User: Which part of the target does this minibinder cover? The target is an ATP-cone domain-containing protein from Katanobacteria.

Target: MIIVKRKGHTEEYNPQKLYASVYAACLSAGESEEKAEEAAEAVTGQLTPWIREQEEVSSGAIARQAMAALTKRSPKAAFLYENHRDLS

Starting binder: QNRGDIKEERKKFKEMLSKLYEKFRKIAKKSKGKEEAIKILEKKQDTIAKTIVREFFDDDDEDDFIEFNLKALIKFLLKKLKKELK

The two are predicted to dock like this:
Amino acid sequence: MIIVKRKGHTEEYNPQKLYASVYAACLSAGESEEKAEEAAEAVTGQLTPWIREQEEVSSGAIARQAMAALTKRSPKAAFLYENHRDLS
Amino acid sequence: QNRGDIKEERKKFKEMLSKLYEKFRKIAKKSKGKEEAIKILEKKQDTIAKTIVREFFDDDDEDDFIEFNLKALIKFLLKKLKKELK
């Protein structure tokens, strides 16, 4: 499974990067370490099977799915996650 | 399916945080006081973030979302260290 970056580069899926991104977004939203850990585990666990089923997936699609999965746990973190990614 | 893969990612992430916090402590030990230590670490935030991206993710992509979010982690750890140093 290959992630297509916004600049057209490709890389292999690294669940550690997704985990870290979600964790940091939760901390930016003011969540405790415990809640950030729970959210990062839940989002990474939900998305990883879906990502691994794809031959190729855009970083934007992953970010959108991560935001959707995060919304129920931390709406503020989901908002920060979306706005960080959306640099047109 | 959220078994060993997720536990592995959590373990690796906690190791990264522990190593990062220990780097903060070493810099603080070299400083003349807590205020100087915090100033130095705040000044070096970008350098520390780049080091972590390279060391733990082996990634040269500077527009990676991870680097920006790592600054939030650094701010959190600085707040934690500030309380520890009293």
């Amino acid at each position: 499974m290959i992630i297509v970056k916004r600049k057209g580069h490709t890389e292999e899926y690294n669940p550690q990067k997704l985990y870290a991104s979600v964790y940091a977004a939760c901390l930016s939203a003011g969540e405790s370490e415990e809640k950030a850990e729970e959210a990062a585990e839940a989002v990474t666990g939900q998305l990883t099977p879906w990502i691994r089923e794809q031959e190729e997936v855009s970083s934007g699609a992953i970010a959108r799915q991560a935001m959707a999965a995060l919304t129920k746990r931390s709406p503020k973190a989901a908002f920060l996650y979306e706005n960080h990614r959306d640099l047109s | 399916q959220n078994r060993g893969d997720i536990k592995e990612e959590r373990k690796k992430f906690k190791e990264m945080l522990s190593k990062l916090y220990e780097k903060f402590r070493k810099i603080a030990k070299k400083s003349k006081g807590k205020e100087e230590a915090i100033k130095i670490l705040e000044k070096k935030q970008d350098t520390i973030a780049k080091t972590i991206v390279r060391e733990f993710f082996d990634d040269d992509d500077e527009d990676d979302f991870i680097e920006f979010n790592l600054k939030a982690l650094i701010k959190f750890l600085l707040k934690k260290l500030k309380k520890e140093l009293k």

Model: It covers a mostly helical face. The target's Tyr19, Ala20, Tyr23, Ala24 and Leu27 form a largely nonpolar strip, with Glu33, Glu37 and Glu41 on one flank and Lys5, Lys7 and Lys17 toward another. All structures and binding effects here come from computation, not measurement. Each variant is compared with the parent, meaning the best design so far.

User: Does a binder with Phe13 to Tyr, Phe65 to Gly and Phe76 to Pro bind more tightly than the parent?

Model: No, predicted binding is weaker. In the parent, Phe13 rests on the target's Tyr19, Ala20 and Tyr23, Phe65 on its Ser21, Tyr81 and His84, and Phe76 on its Leu27 and Glu33. The variant has no reliable placement. Glycine and proline remove two rings and tend to destabilize helices, which may contribute.

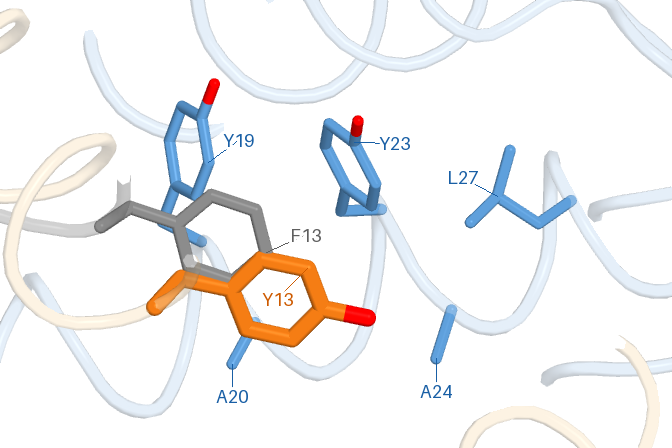
Phe13 to Tyr near target Tyr19, Ala20 and Tyr23, with the old side chain gray, the new one orange and target residues blue. Each close-up shows one of several predicted models, with close polar atoms joined by dashes; the description keeps to bonds found in a majority of the models.

User: What is your verdict on Phe57 to Ala with Leu73 to His: help, hindrance or neither?

Model: A large hindrance, as modelled. The parent's Phe57 lies against the target's Gln16 and Lys17, and its Leu73 against the target's Tyr23 and Ala24. Shrinking one and making the other polar plausibly spoils that packing, though the variant's position is uncertain.

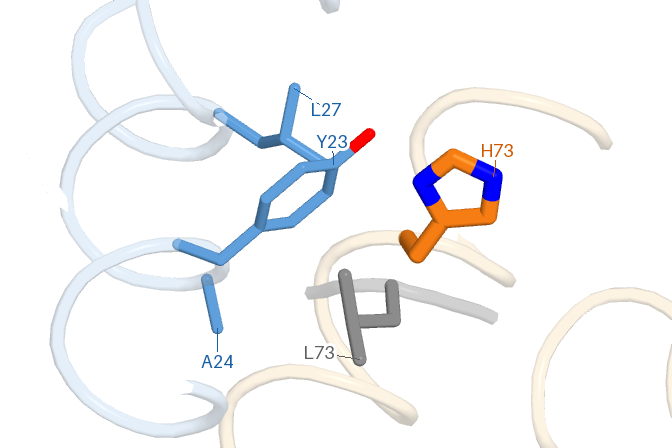
Leu73 to His, overlaid on the parent's pose, near target Tyr23, Ala24 and Leu27.

User: Quick check on Asp5 to Arg with Asp64 to Tyr: gain, loss or wash?

Model: A predicted loss. Binder Asp5 has no stable contact, but Asp64, in helix 3, forms salt bridges with the target's Lys5 and Lys17. Tyrosine cannot supply that charge, and no dependable pose emerges.

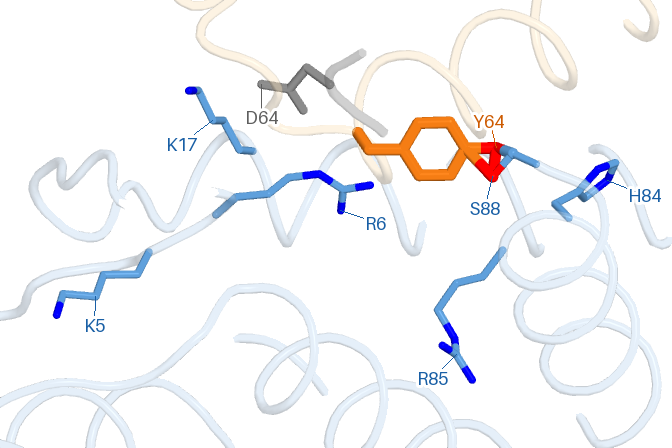
Asp64 to Tyr near target Lys5, Arg6 and Lys17.

User: What do Phe56 to Lys and Asp59 to Gly do to affinity?

Model: They leave predicted affinity about where it was. Binder Phe56 only grazes the target's Gln16, and lysine makes no lasting contact. Gly59 gives up a loop salt bridge to the target's Lys17, but also removes a negative charge near its Glu11. Binder Asp60 now pairs with the target's Lys5, perhaps compensating. The parent stays.

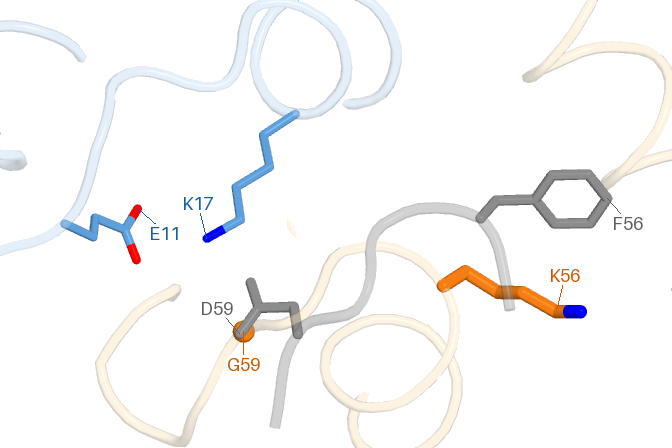
Asp59 to Gly and Phe56 to Lys, with target Glu11 and Lys17.

User: Does Asp63 to Arg with Asp64 to Phe weaken binding?

Model: Yes, greatly, in the prediction. These binder aspartates pair with the target's Lys7, Lys5 and Lys17. The variant cannot be placed with confidence, but removing both acids and bringing a positive charge toward lysines is a likely cause.

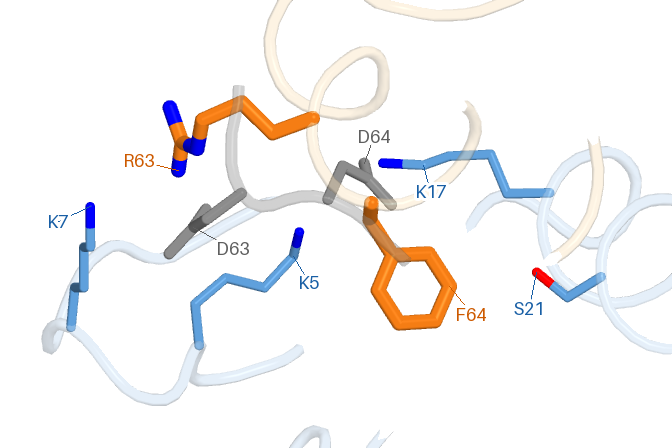
Asp64 to Phe and Asp63 to Arg, overlaid on the parent's pose, near target Lys5, Lys7 and Lys17.

User: Do Ile66 to Thr, Phe68 to Asn and Asn69 to Ser make binding tighter?

Model: Yes, predicted binding is much tighter, and this becomes the parent. All three sit in binder helix 3. Asn68 keeps the old contact with the target's His84 and adds a hydrogen bond to its backbone. Thr66 touches the target's Lys17 more lightly than isoleucine, and Ser69 only brushes the target's Ser21 and Ala24, where asparagine packed. Smaller side chains may let the helix sit more comfortably, but the credit cannot be divided.

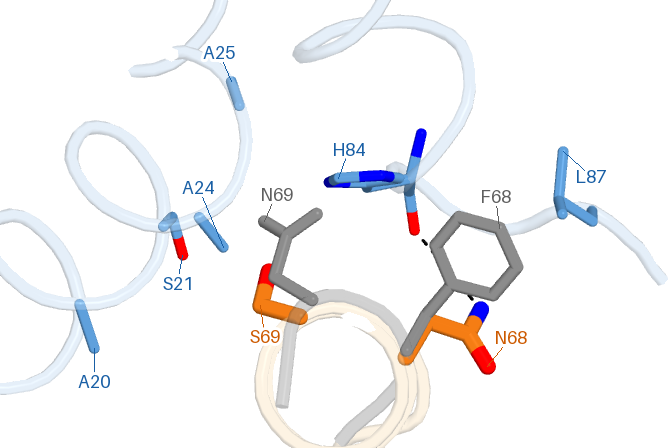
Asn69 to Ser and Phe68 to Asn, with target Ser21, Ala24 and His84.

User: Is Asn2 to Phe with Phe76 to Leu a help, a hindrance or neither?

Model: A major predicted hindrance. Binder Phe2 gains packing on the target's Thr48 and Pro49, where asparagine merely skimmed its Arg52. Leu76 keeps the target's Leu27 but loses its Glu33, and binder Phe65 slips off the target's His84. Those losses may outweigh the new packing.

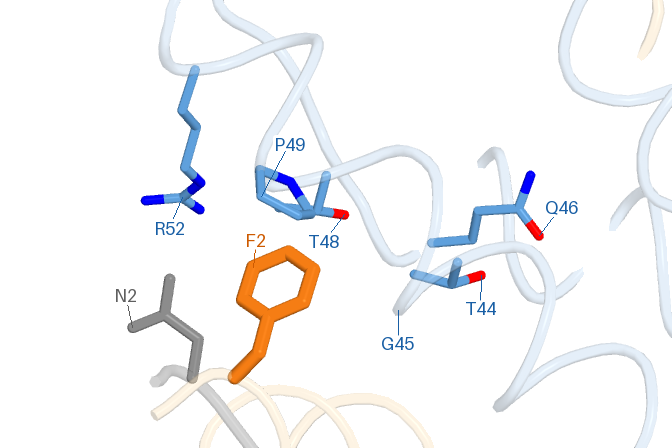
Asn2 to Phe near target Thr48, Pro49 and Arg52.

User: Lys14 to Arg with Ala72 to Val: gain, loss or wash?

Model: A computed gain, so both substitutions carry forward. Binder Arg14, in helix 1, preserves the salt bridge to the target's Glu37. In helix 3, Ala72 hardly reaches the target, whereas Val72 packs against the target's Ala24. Filling that nonpolar gap may help, though arginine could contribute too.

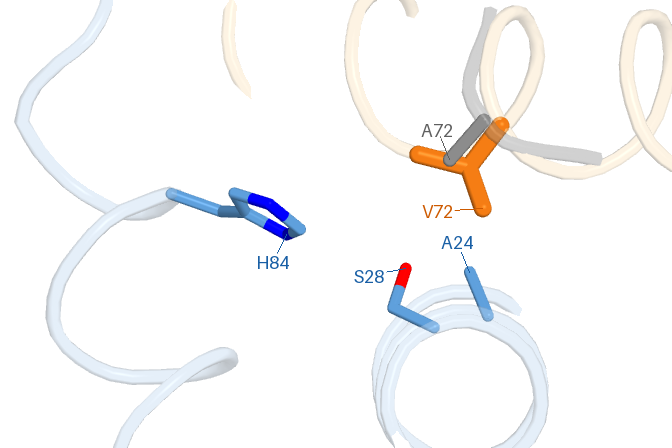
Ala72 to Val near target Ala24, Ser28 and His84.

User: How do Phe13 to Asp, Asp63 to Ala and Ser69 to Asn affect affinity?

Model: They sharply reduce predicted affinity. No trustworthy pose remains, so the reasons are inferred. Binder Asp13 puts a charge where a ring covered the nonpolar strip, Ala63 cannot keep the salt bridges to the target's Lys5 and Lys17, and Asn69 restores bulk beside its Ser21.

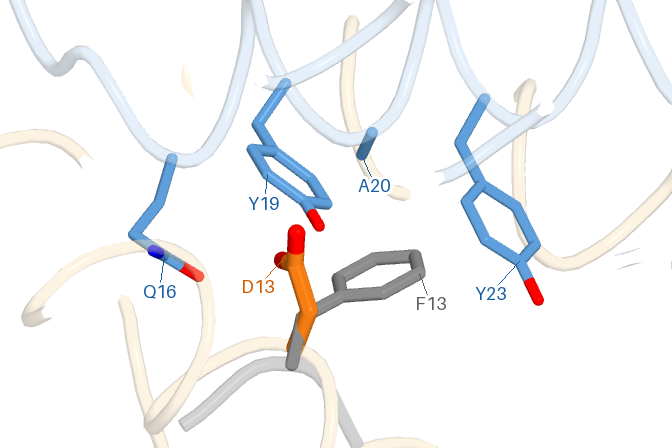
Phe13 to Asp, overlaid on the parent's pose, near target Tyr19, Ala20 and Tyr23.

User: Does Arg10 to Met with Ser69 to Glu weaken binding?

Model: Yes, by a large predicted margin. The parent's Arg10 forms a salt bridge with the target's Glu41, while methionine lies against its Pro15 and Tyr19 instead. Binder Glu69 presses on the target's Ser21 and Ala24, possibly a cramped place for a charge.

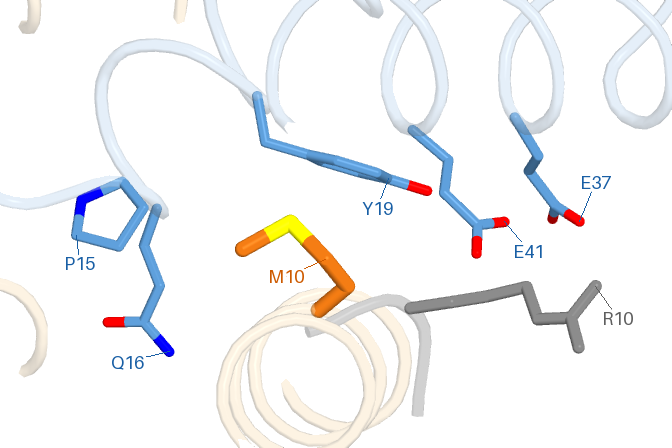
Arg10 to Met near target Pro15, Tyr19, Glu37 and Glu41.

User: Does Arg10 to Met bind more tightly than the parent when paired with Phe65 to Leu?

Model: No, predicted binding is essentially unchanged, so the parent stays. The binder shifts: Met10 meets the target's Gln16, Tyr19 and Ala20, and Leu65 leaves the ring's site by the target's Tyr81 and His84 for its Ala63. Since Met10 is tolerated here, suspicion for the previous loss falls on Glu69, although the shift clouds the comparison.

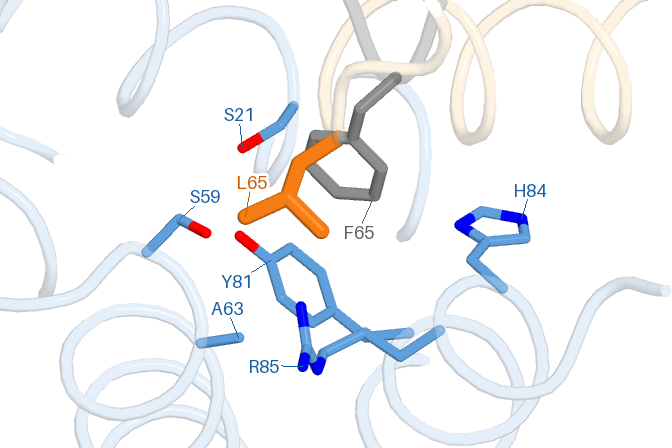
Phe65 to Leu, with target Ala63, Tyr81 and His84.

User: What is the verdict on Asn2 to Met with Glu9 to Leu?

Model: A help, as modelled, making this the new parent. At the start of binder helix 1, Met2 reaches the target's Thr48, where asparagine had no steady partner. Leu9 gives up one hydrogen bond to the target's Gln16 but retains the backbone one, along with packing on its Pro15, Gln16 and Tyr19. A nonpolar side chain may suit those two rings better, though neither substitution is tested alone.

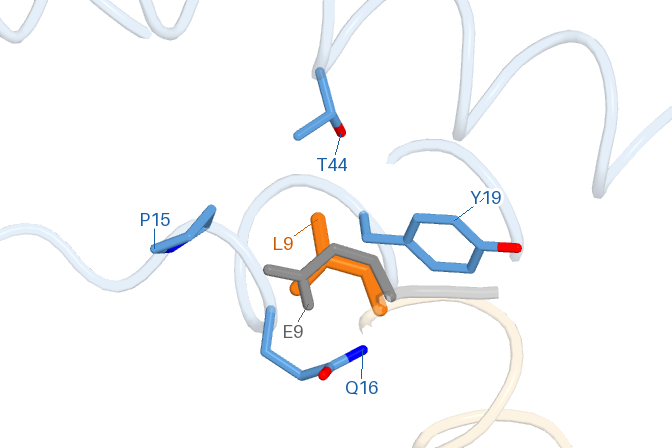
Glu9 to Leu near target Pro15, Gln16 and Tyr19.

User: Asp59 to Tyr with Phe76 to Met: gain, loss or wash?

Model: A loss, by the prediction. Binder Tyr59 drops the salt bridge to the target's Lys17, while Met76 still reaches its Leu27 and Glu33. Losing that bridge was tolerated with Gly59, so tyrosine's bulk or the missing ring at 76 may matter more.

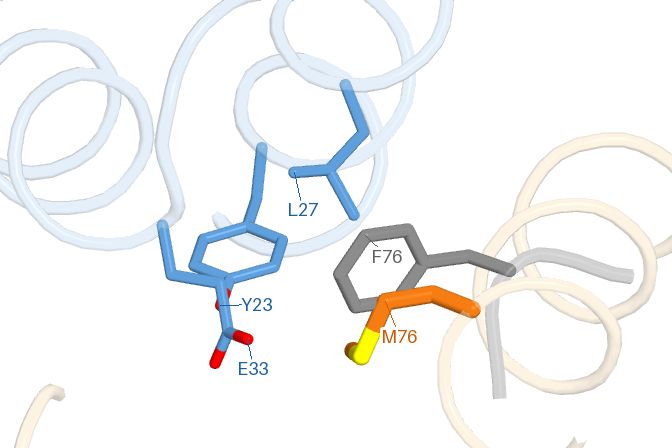
Phe76 to Met near target Tyr23, Leu27 and Glu33.

User: What do Thr51 to Glu, Phe65 to Asp and Phe76 to His do to affinity?

Model: They lower the expected affinity. Binder position 51 has no steady target contact either way. Asp65 gains a salt bridge to the target's Arg85 but abandons its Ser21, Tyr81 and His84, and His76 keeps only its Leu27. One charge pair apparently does not repay the lost packing.

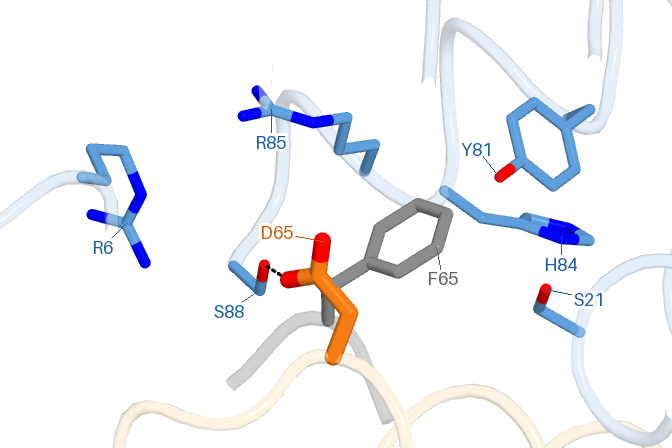
Phe65 to Asp near target Tyr81, His84 and Arg85.

User: Does Phe13 to Met with Glu62 to Leu weaken binding?

Model: Yes, predicted binding falls steeply. Binder Met13 touches the target's Tyr19, Ala20 and Tyr23 just as phenylalanine does, and Leu62 loses only faint loop contacts with its Arg6 and His9. The contacts explain little, but a flexible chain may fit between tyrosines less well than a flat ring.

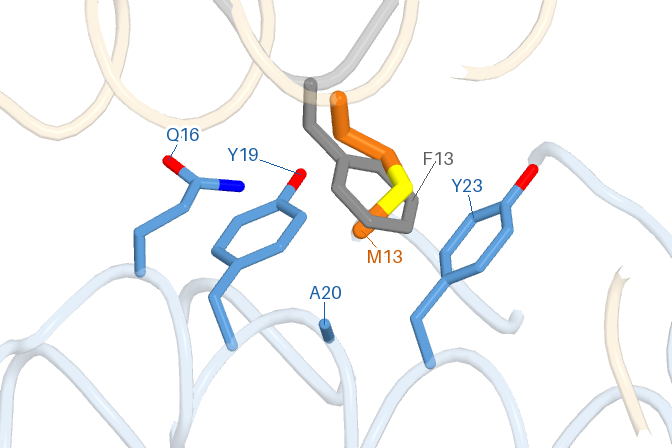
Phe13 to Met near target Tyr19, Ala20 and Tyr23.

User: Does a variant with Ile6 to Tyr and Phe76 to Ile bind more tightly?

Model: No, modelled binding is far weaker. The parent's Ile6 nestles against the target's Glu41, Thr44 and Gly45, whereas Tyr6 lies on its Gln16 and Tyr19. Binder Ile76 trades the target's Leu27 and Glu33 for its Ser28. The whole binder moves, perhaps because tyrosine is too large for isoleucine's place.

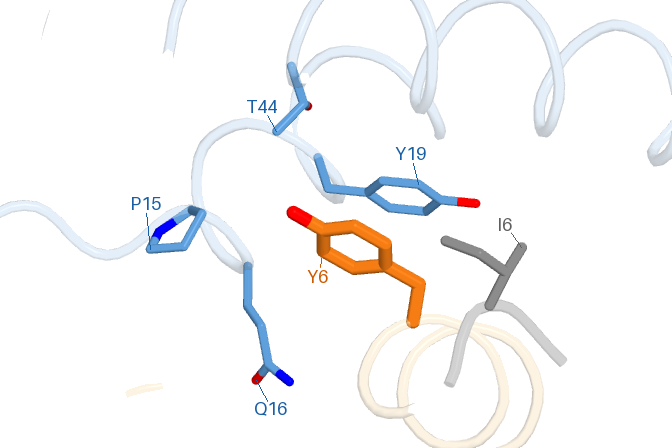
Ile6 to Tyr, with the parent overlaid on the new pose, near target Gln16, Tyr19 and Thr44.

User: Help, hindrance or neither for Asn68 to Ser with Leu73 to Val?

Model: Neither, really, in the prediction, so the parent is kept. Binder Val73 holds leucine's contacts with the target's Tyr23 and Ala24, suggesting a smaller nonpolar residue suffices. In the parent, Asn68 now rests on the target's Leu87, and serine gives that up at little apparent cost.

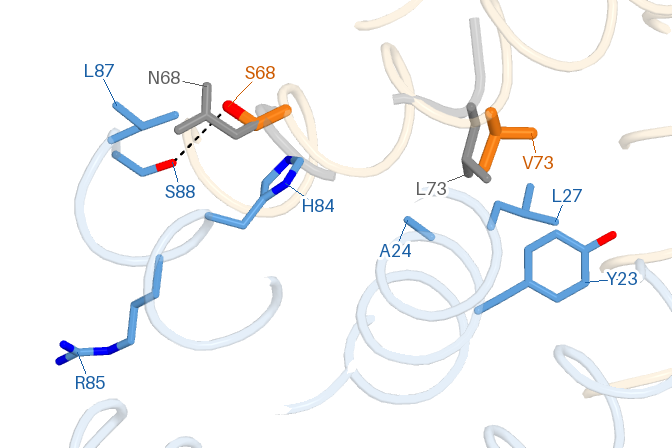
Leu73 to Val and Asn68 to Ser, with target Tyr23, Ala24, His84 and Leu87.

User: Phe13 to Met, Arg14 to Asn and Thr66 to Gln: gain, loss or wash?

Model: A large predicted loss. Binder Met13 again keeps the ring's partners, Asn14 loses the salt bridge to the target's Glu37, and Gln66 adds packing on its Lys17. Both Met13 variants fare badly, which points toward the ring without isolating it.

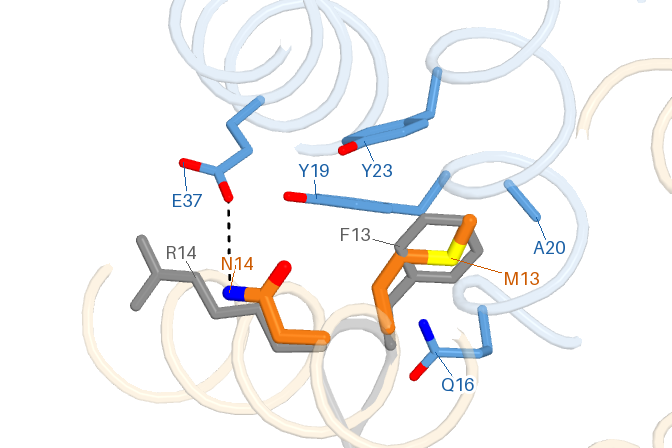
Phe13 to Met and Arg14 to Asn, with target Tyr19, Tyr23 and Glu37.

User: Which design comes out best overall?

Model: The one combining Asn2 to Met, Glu9 to Leu, Lys14 to Arg, Ile66 to Thr, Phe68 to Asn, Asn69 to Ser and Ala72 to Val. It is predicted to bind far better than the start, with a confidently modelled interface.

Final binder: QMRGDIKELRKKFREMLSKLYEKFRKIAKKSKGKEEAIKILEKKQDTIAKTIVREFFDDDDEDDFTENSLKVLIKFLLKKLKKELK

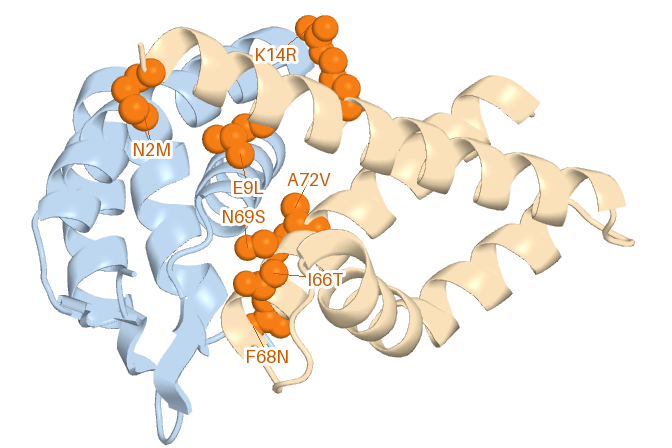
The final complex, with the target pale blue, the binder pale orange and side chains that differ from the start as orange spheres.

User: So what does this target want from a binder?

Model: Substitutions came in groups, so single-position preferences are inferences. The predictions favor nonpolar cover along the central strip: binder Phe13 on the target's Tyr19 and Tyr23, Val72 and Leu73 (or valine) on its Ala24, and Phe76 on its Leu27. Every variant replacing Phe13 or Phe76 fares worse. Binder Met2, Ile6, Leu9, Phe57 and Phe65 extend the packing, and a small serine suits position 69.

At the edges, they favor positive residues at binder positions 10, 14 and 80 facing the target's Glu41, Glu37 and Glu33, though Arg10 is dispensable in one shifted pose. Acids at binder positions 63 and 64 suit the target's basic patch around Lys17. They disfavor removing those acids, putting a charge at 13 or 69, histidine at 73, or a bulky ring at 6.